Mutating a helical minibinder against an HxlR-type protein

The starting design was a 92-residue, four-helix minibinder that lay against a mostly helical surface of its target, an HTH hxlR-type domain-containing protein from Mycobacteriales.

Target sequence: MSGSGEPGERAARAIALRVFAAVSTKWGLRVLEEIAGGRTRFRELHRAIDGISFRMLTLTLRELEHNGVLTRYDHHTANPRVDYALTEAGTQLLATVHGLCGWSRTHLDSLLTAPAHRPE

Starting binder sequence: DDDDELEKVIKKAIKKLEKAETSEETLEIARKAFRKMLRAVRRAARKGGGEEVENMVKRVFLFYLMVQSIEPNPEAVEEIFAEEIEAVIEED

The two are predicted to dock like this:
Amino acid sequence: MSGSGEPGERAARAIALRVFAAVSTKWGLRVLEEIAGGRTRFRELHRAIDGISFRMLTLTLRELEHNGVLTRYDHHTANPRVDYALTEAGTQLLATVHGLCGWSRTHLDSLLTAPAHRPE
Amino acid sequence: DDDDELEKVIKKAIKKLEKAETSEETLEIARKAFRKMLRAVRRAARKGGGEEVENMVKRVFLFYLMVQSIEPNPEAVEEIFAEEIEAVIEED
Repeated sequence: MSGSGEPGERAARAIALRVFAAVSTKWGLRVLEEIAGGRTRFRELHRAIDGISFRMLTLTLRELEHNGVLTRYDHHTANPRVDYALTEAGTQLLATVHGLCGWSRTHLDSLLTAPAHRPE
Repeated sequence: DDDDELEKVIKKAIKKLEKAETSEETLEIARKAFRKMLRAVRRAARKGGGEEVENMVKRVFLFYLMVQSIEPNPEAVEEIFAEEIEAVIEED
């Protein structure tokens, strides 16, 4: 009976935990969503994400890139330009989350809205 | 704030999941984390809905998907999540 100690299973588990840790932070998911929405430049992202500091955006982008959820393109032009884009993995992750949004609304409605049984 | 609490719960749960060796340990860690996360979402929703609460809900689902991806019995994860939703609703 194979147990949780299988090397390949433990490695895949560790990768999954690391990727979700990078994405599920306060800013990680929001950064991915803004990039998917077409904001591919640092200053665009900073403007779009209210309350994020320059330092936090830098760190968030670095972490997401390190874990393979987005890529950084340096165009090497006379005016330096860097664009961020989702990898296939990042795109699929967001698609999966968004596919659950309709389901989540139905199942979590009681938590997100007060019960109809409110005192008068 | 409730967003900071959600992030702390997720980080702590991930650290525990890295060390978990059995399905039973994984499911127990997930159950406790779901309860705390759902309470944080409810508190934030009571202060007013909006984009912050929707972001928090999506992160709860990301955690749920992550647990399903590492747990050999994903149906058990679904059952636990449903149970914890009902438990949090009934706390009033």

The binder's helix 3 ran through the middle of the site. Its F61, L62, L65 and M66 covered a largely nonpolar patch including target F20, V97, L100 and L108, and its K58 formed a salt bridge with target E33. Helix 1 followed the target from R10 to K26, while helices 2 and 4 met target L111 and its neighbors.

All structures and binding outcomes here were predicted from modeled complexes, not measured. Each round mutated the parent sequence, meaning the best design up to that point.

Round 1 made V41->I and K58->I, and the variant's predicted grip on the target was far looser. In helix 2, either residue at 41 only grazed target L112. Isoleucine at 58 still met target L29 and traded V97 for C101, but could not pair with E33. The missing salt bridge was a plausible cause, though neither mutation was tested alone.

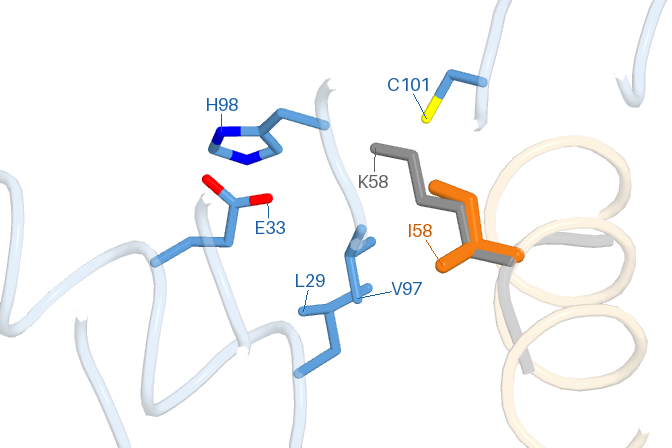
K58->I beside target L29, E33, V97 and C101, with the old side chain gray, the new one orange and target residues blue. Each close-up shows one of several predicted models, with close polar atoms joined by dashes; the description keeps to bonds found in a majority of the models.

Round 2 combined D4->R, E21->D and F61->W, which per the model probably left recognition of the target intact. Position 4 in helix 1 lost its salt bridge to target K26, and loop position 21 stayed peripheral. The larger ring at 61 kept target S104 and L108 and added L100. Gains and losses may have canceled, and the parent sequence stayed.

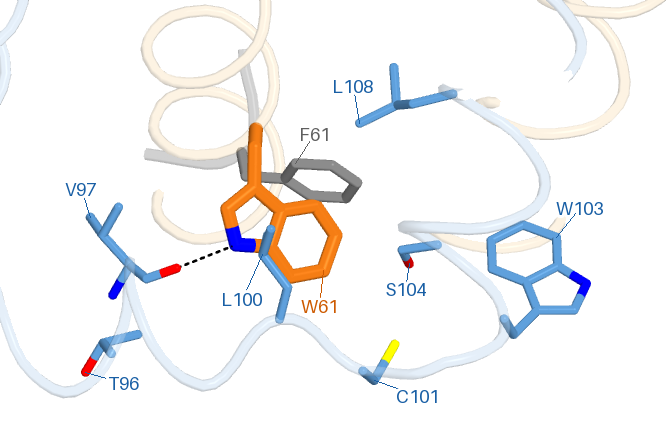
F61->W among target L100, W103, S104 and L108.

Given M66->A and I89->A in round 3, the model expected improved binding. Alanine at 66 kept target F20 but released target L17, which binder I70 now reached. In helix 4, alanine at 89 largely withdrew from target L111. Less bulk may have let the helices settle more comfortably, and both mutations entered the parent sequence.

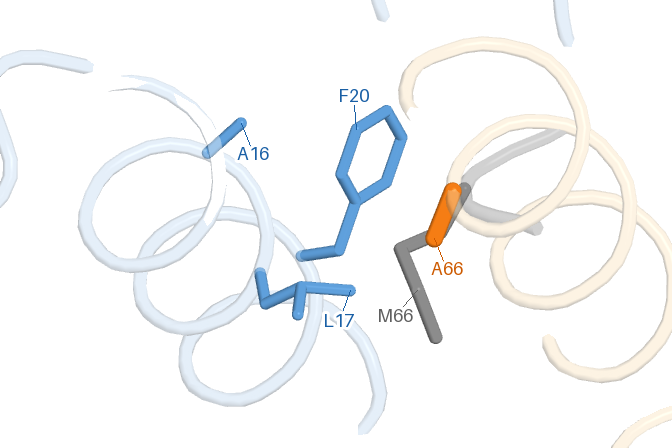
M66->A near target A16, L17 and F20.

With F61->L in place in round 4, the binder was predicted to outperform the parent sequence. Leucine kept target L100 and S104 while giving up C101 and L108, and binder E51 regained a salt bridge to target R30. A branched aliphatic group may fit here better than a flat ring, although tryptophan had been tolerated in combination. The mutation was carried forward.

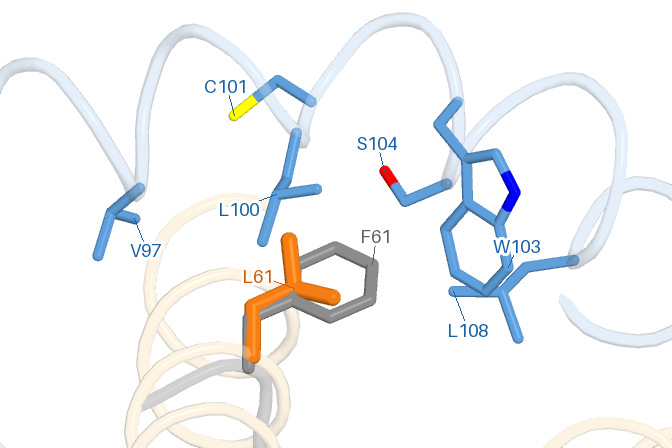
F61->L among target L100, C101, S104 and L108.

In round 5, V41->I and R42->W were predicted to hurt binding badly. Position 41 still only brushed target L112, and tryptophan lay against target L111 as arginine had. Binder L38 lost target L111, however, and binder K58 lost target H98. The added bulk may have displaced helix 2, and the pair was dropped.

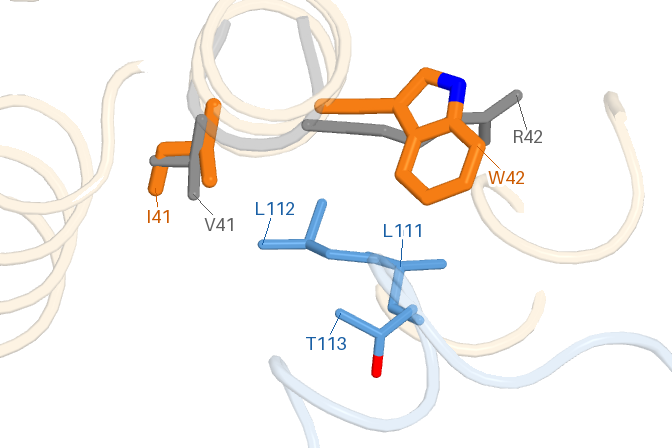
R42->W and V41->I near target L111, L112 and T113.

Round 6 paired N55->V with K58->Y, which was very harmful to modeled binding and was not kept. In helix 3, position 55 lost its faint contact with target K26, L29 and R30. Tyrosine at 58 retained target L29, V97 and C101 but lost H98 and the E33 salt bridge. As in round 1, this suggested that packing could not replace lysine's charge.

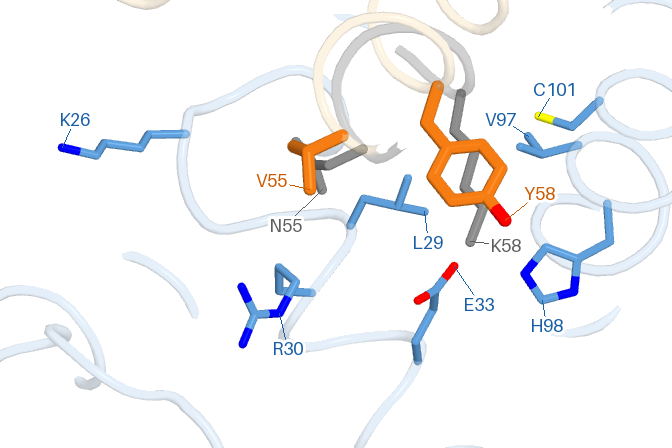
K58->Y and N55->V beside target L29, R30, E33 and V97.

In round 7, the V53->Y and S69->I variant had a looser predicted grip than the parent sequence, which was retained. Both helix 3 positions went from glancing contact to packing, 53 against target L112 and 69 against target F20, while binder K58 lost target H98. These contacts did not clearly explain the decline.

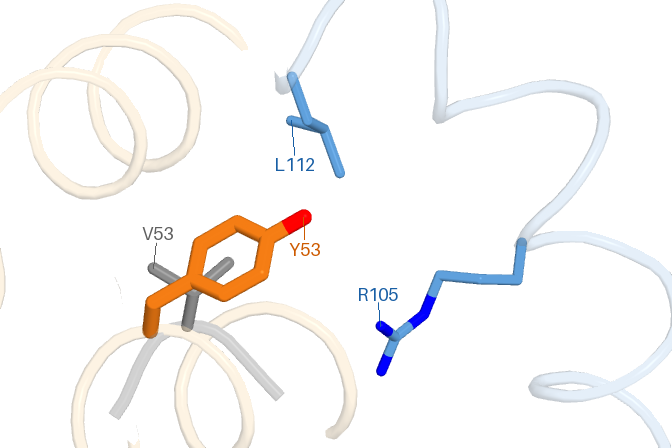
V53->Y near target R105 and L112.

Round 8 introduced K11->Q, I14->L and I85->V, which per the model probably enhanced recognition. In helix 1, K11 had lacked a steady partner, whereas glutamine rested on target A21 and hydrogen-bonded to its backbone, a role that suits an amide. Position 14 kept target A21 and shifted from L17 to F20. In helix 4, position 85 kept target L108 and exchanged H107 for L111. All three joined the parent sequence, their separate contributions unresolved.

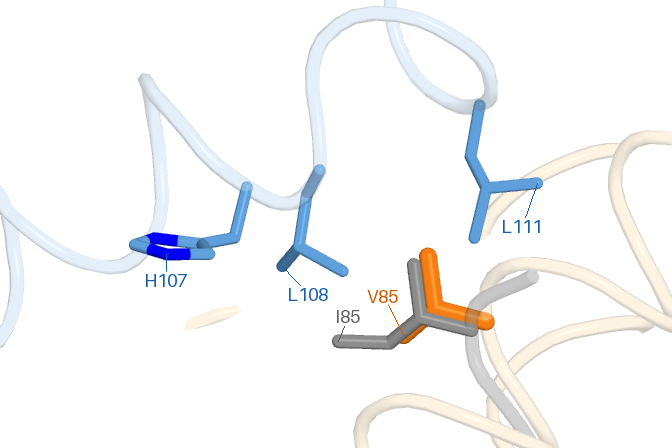
I85->V beside target H107, L108 and L111.

Given R42->K, N55->H and R59->L in round 9, the model expected essentially unaltered binding. Position 42 stayed at the fringe of target L111, while histidine at 55 settled against target L29 and R30. Leucine at 59 also met L29, but gave up arginine's hydrogen bonds to the backbone of target S24 and T25. New packing may have offset that loss, and the parent sequence stood.

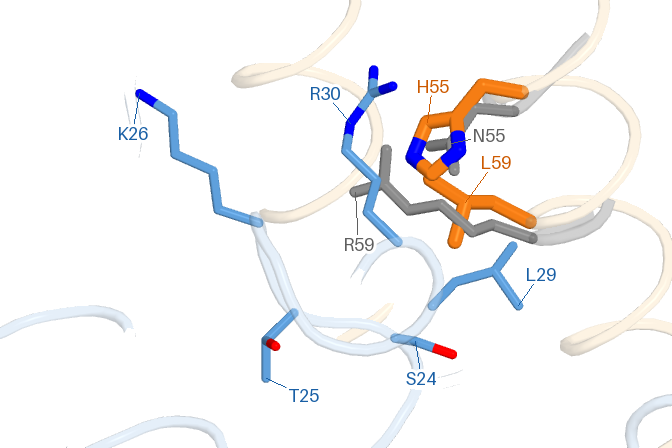
R59->L and N55->H near target S24, T25, L29 and R30.

With D3->I, N55->H and I70->V in round 10, the binder fell far short of the parent sequence in the prediction and was discarded. Previously D3 had rested on target K26, N55 had skimmed the same region, and I70 had met target R13 and L17. The variant could not be placed reliably on the target, so no new contacts could explain the result.

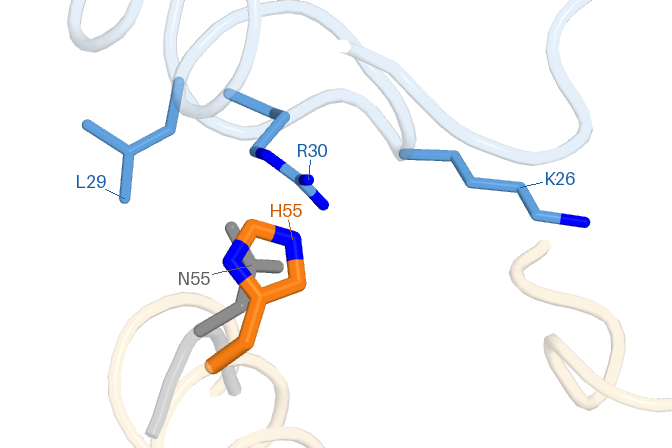
N55->H with target K26, L29 and R30.

In round 11, the lone reversion A66->M was predicted to hurt binding severely. Methionine reached target L17 as well as F20, but helix 1 loosened: binder Q11 stopped packing against target A21, and binder E18 lost target A14 and its salt bridge to R18. The longer side chain may have wedged that helix away. Alanine stayed, and this isolated comparison supported its role in round 3.

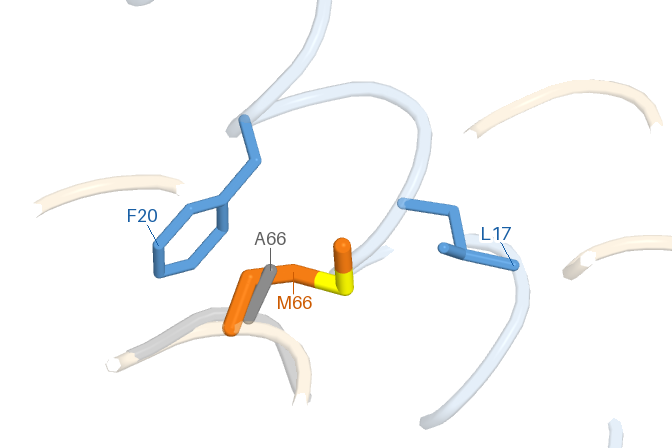
A66->M beside target L17 and F20.

Round 12 made E18->D and I70->V, which were inconsequential for predicted binding and were not adopted. The shorter aspartate kept target A14 and L17 and lost the R18 salt bridge, while its backbone hydrogen-bonded to target R10. Valine covered target R13 and L17 as isoleucine had. That salt bridge therefore seemed dispensable, and unlikely to explain round 11 by itself.

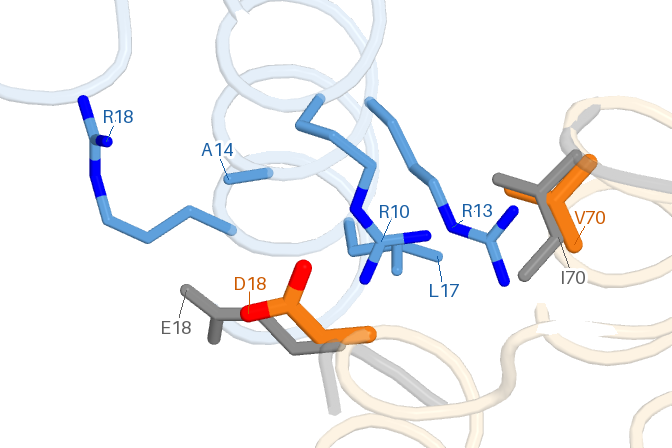
E18->D and I70->V near target R10, R13, L17 and R18.

In round 13, the D3->I, R59->L and I70->V variant had a far looser computed grip and was set aside. No dependable arrangement emerged, so the fate of the old contacts with target K26, S24, T25, R13 and L17 was unknown. D3->I was a suspect because it also appeared in round 10, and its companions had been tolerated elsewhere. Aspartate near a helix start is often stabilizing, and would suit the basic target K26 and R30.

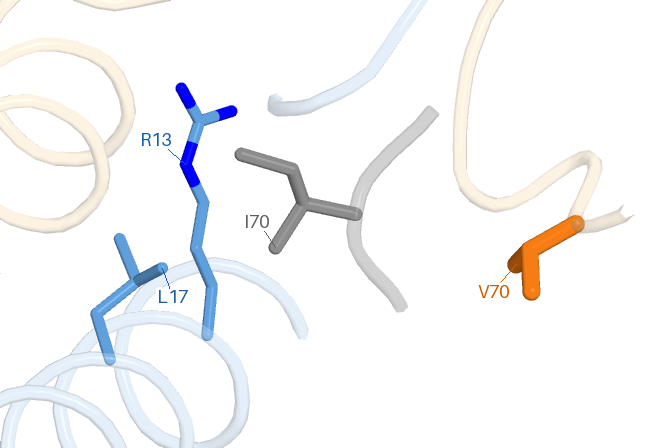
I70->V with target R13 and L17, the variant overlaid on the pose of the parent sequence.

Round 14 combined A45->V, A66->W and V88->M, which per the model probably impaired recognition greatly. Positions 45 and 88 kept target L112 and L111, respectively. Tryptophan spread across target R13, A16, L17 and F20, while binder L14 lost F20 and binder E18 lost target A14 and R18. The resemblance to round 11 suggested crowding at 66, and none of the three was kept.

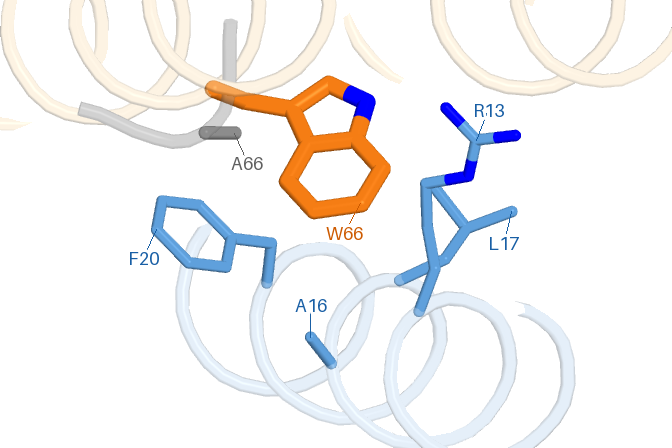
A66->W against target R13, A16, L17 and F20.

Given L14->P, V41->L and E54->R in round 15, the model expected sharply diminished binding. Proline, which tends to disrupt helices, kept target A21 but lost F20, and binder Q11 lost its hold on A21. Leucine at 41 reached target L112, while the charge reversal at 54 removed a salt bridge to target R105. Either disruption could have contributed, and the parent sequence remained.

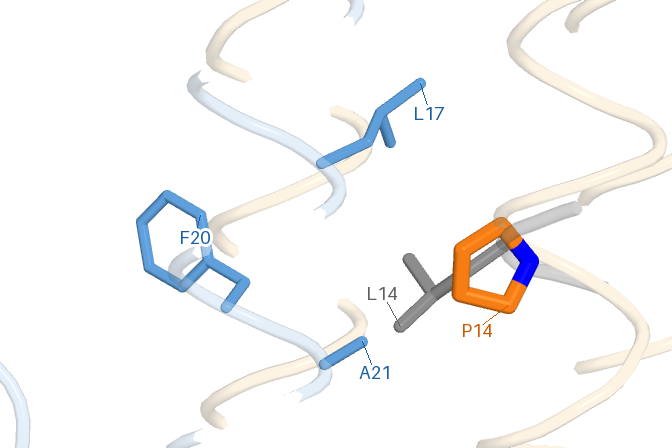
L14->P near target L17, F20 and A21.

With only I70->V in place in round 16, the binder was predicted to match the parent sequence. Valine preserved the packing against target R13 and L17, although the backbone of binder A20 lost a hydrogen bond to R13. The slightly smaller branched side chain appeared sufficient, but isoleucine was retained.

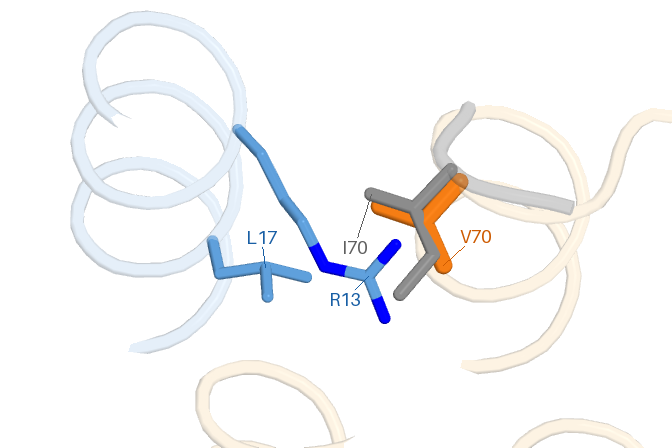
I70->V beside target R13 and L17.

In round 17, I10->S, V41->L and N55->Y were together neutral for predicted binding and were not adopted. Position 10 remained barely within reach of target S24, and leucine at 41 closed onto target L112. Tyrosine at 55 lay against target L29, R30 and E33 and hydrogen-bonded to E33. These gains may have been offset as binder R59 lost its hydrogen bonds to target S24 and T25.

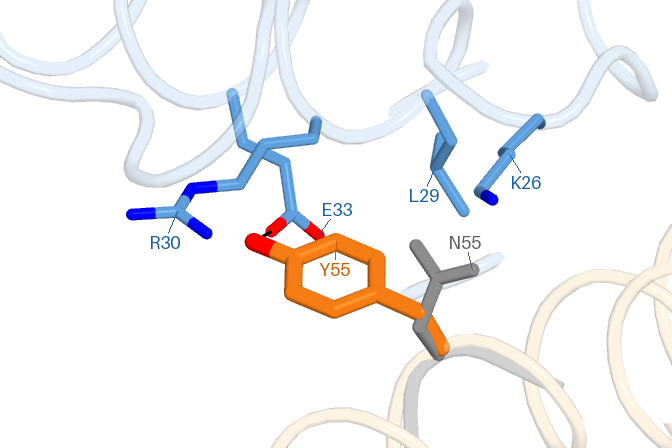
N55->Y among target K26, L29, R30 and E33.

The best design came from round 8 and carried K11->Q, I14->L, F61->L, M66->A, I85->V and I89->A. It was predicted to bind far better than the starting design, with a confidently modeled interface.

Final binder sequence: DDDDELEKVIQKALKKLEKAETSEETLEIARKAFRKMLRAVRRAARKGGGEEVENMVKRVLLFYLAVQSIEPNPEAVEEIFAEEVEAVAEED

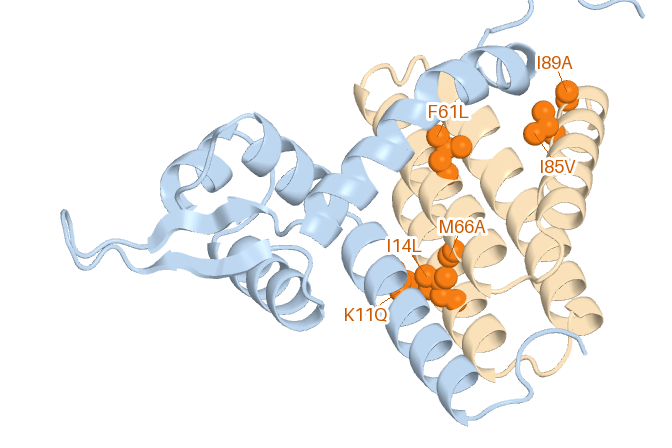
The whole final complex, with the target pale blue, the binder pale orange and side chains that differ from the start as orange spheres.

The predictions favored a nonpolar, modestly sized face on binder helix 3, with L61, L62, L65 and A66 covering target F20 and the helix from L93 to S104. Single mutations supported leucine over phenylalanine at 61, alanine over methionine at 66, and either isoleucine or valine at 70. Around that core, the preferred design paired binder K58 with target E33 and binder E54 with target R105. Its Q11 and L14 held helix 1 against target A21 and F20, while its nonpolar L38, A45, V57, V85 and V88 covered target L108, L111 and L112.

The predictions argued most clearly against bulk at binder position 66. On the weaker evidence of combined mutations, they also disfavored removing the charge at 58, reversing it at 54, proline at 14, and isoleucine at 3 or 41, although leucine at 41 could be tolerated. Larger side chains often touched more of the target without improving predicted binding.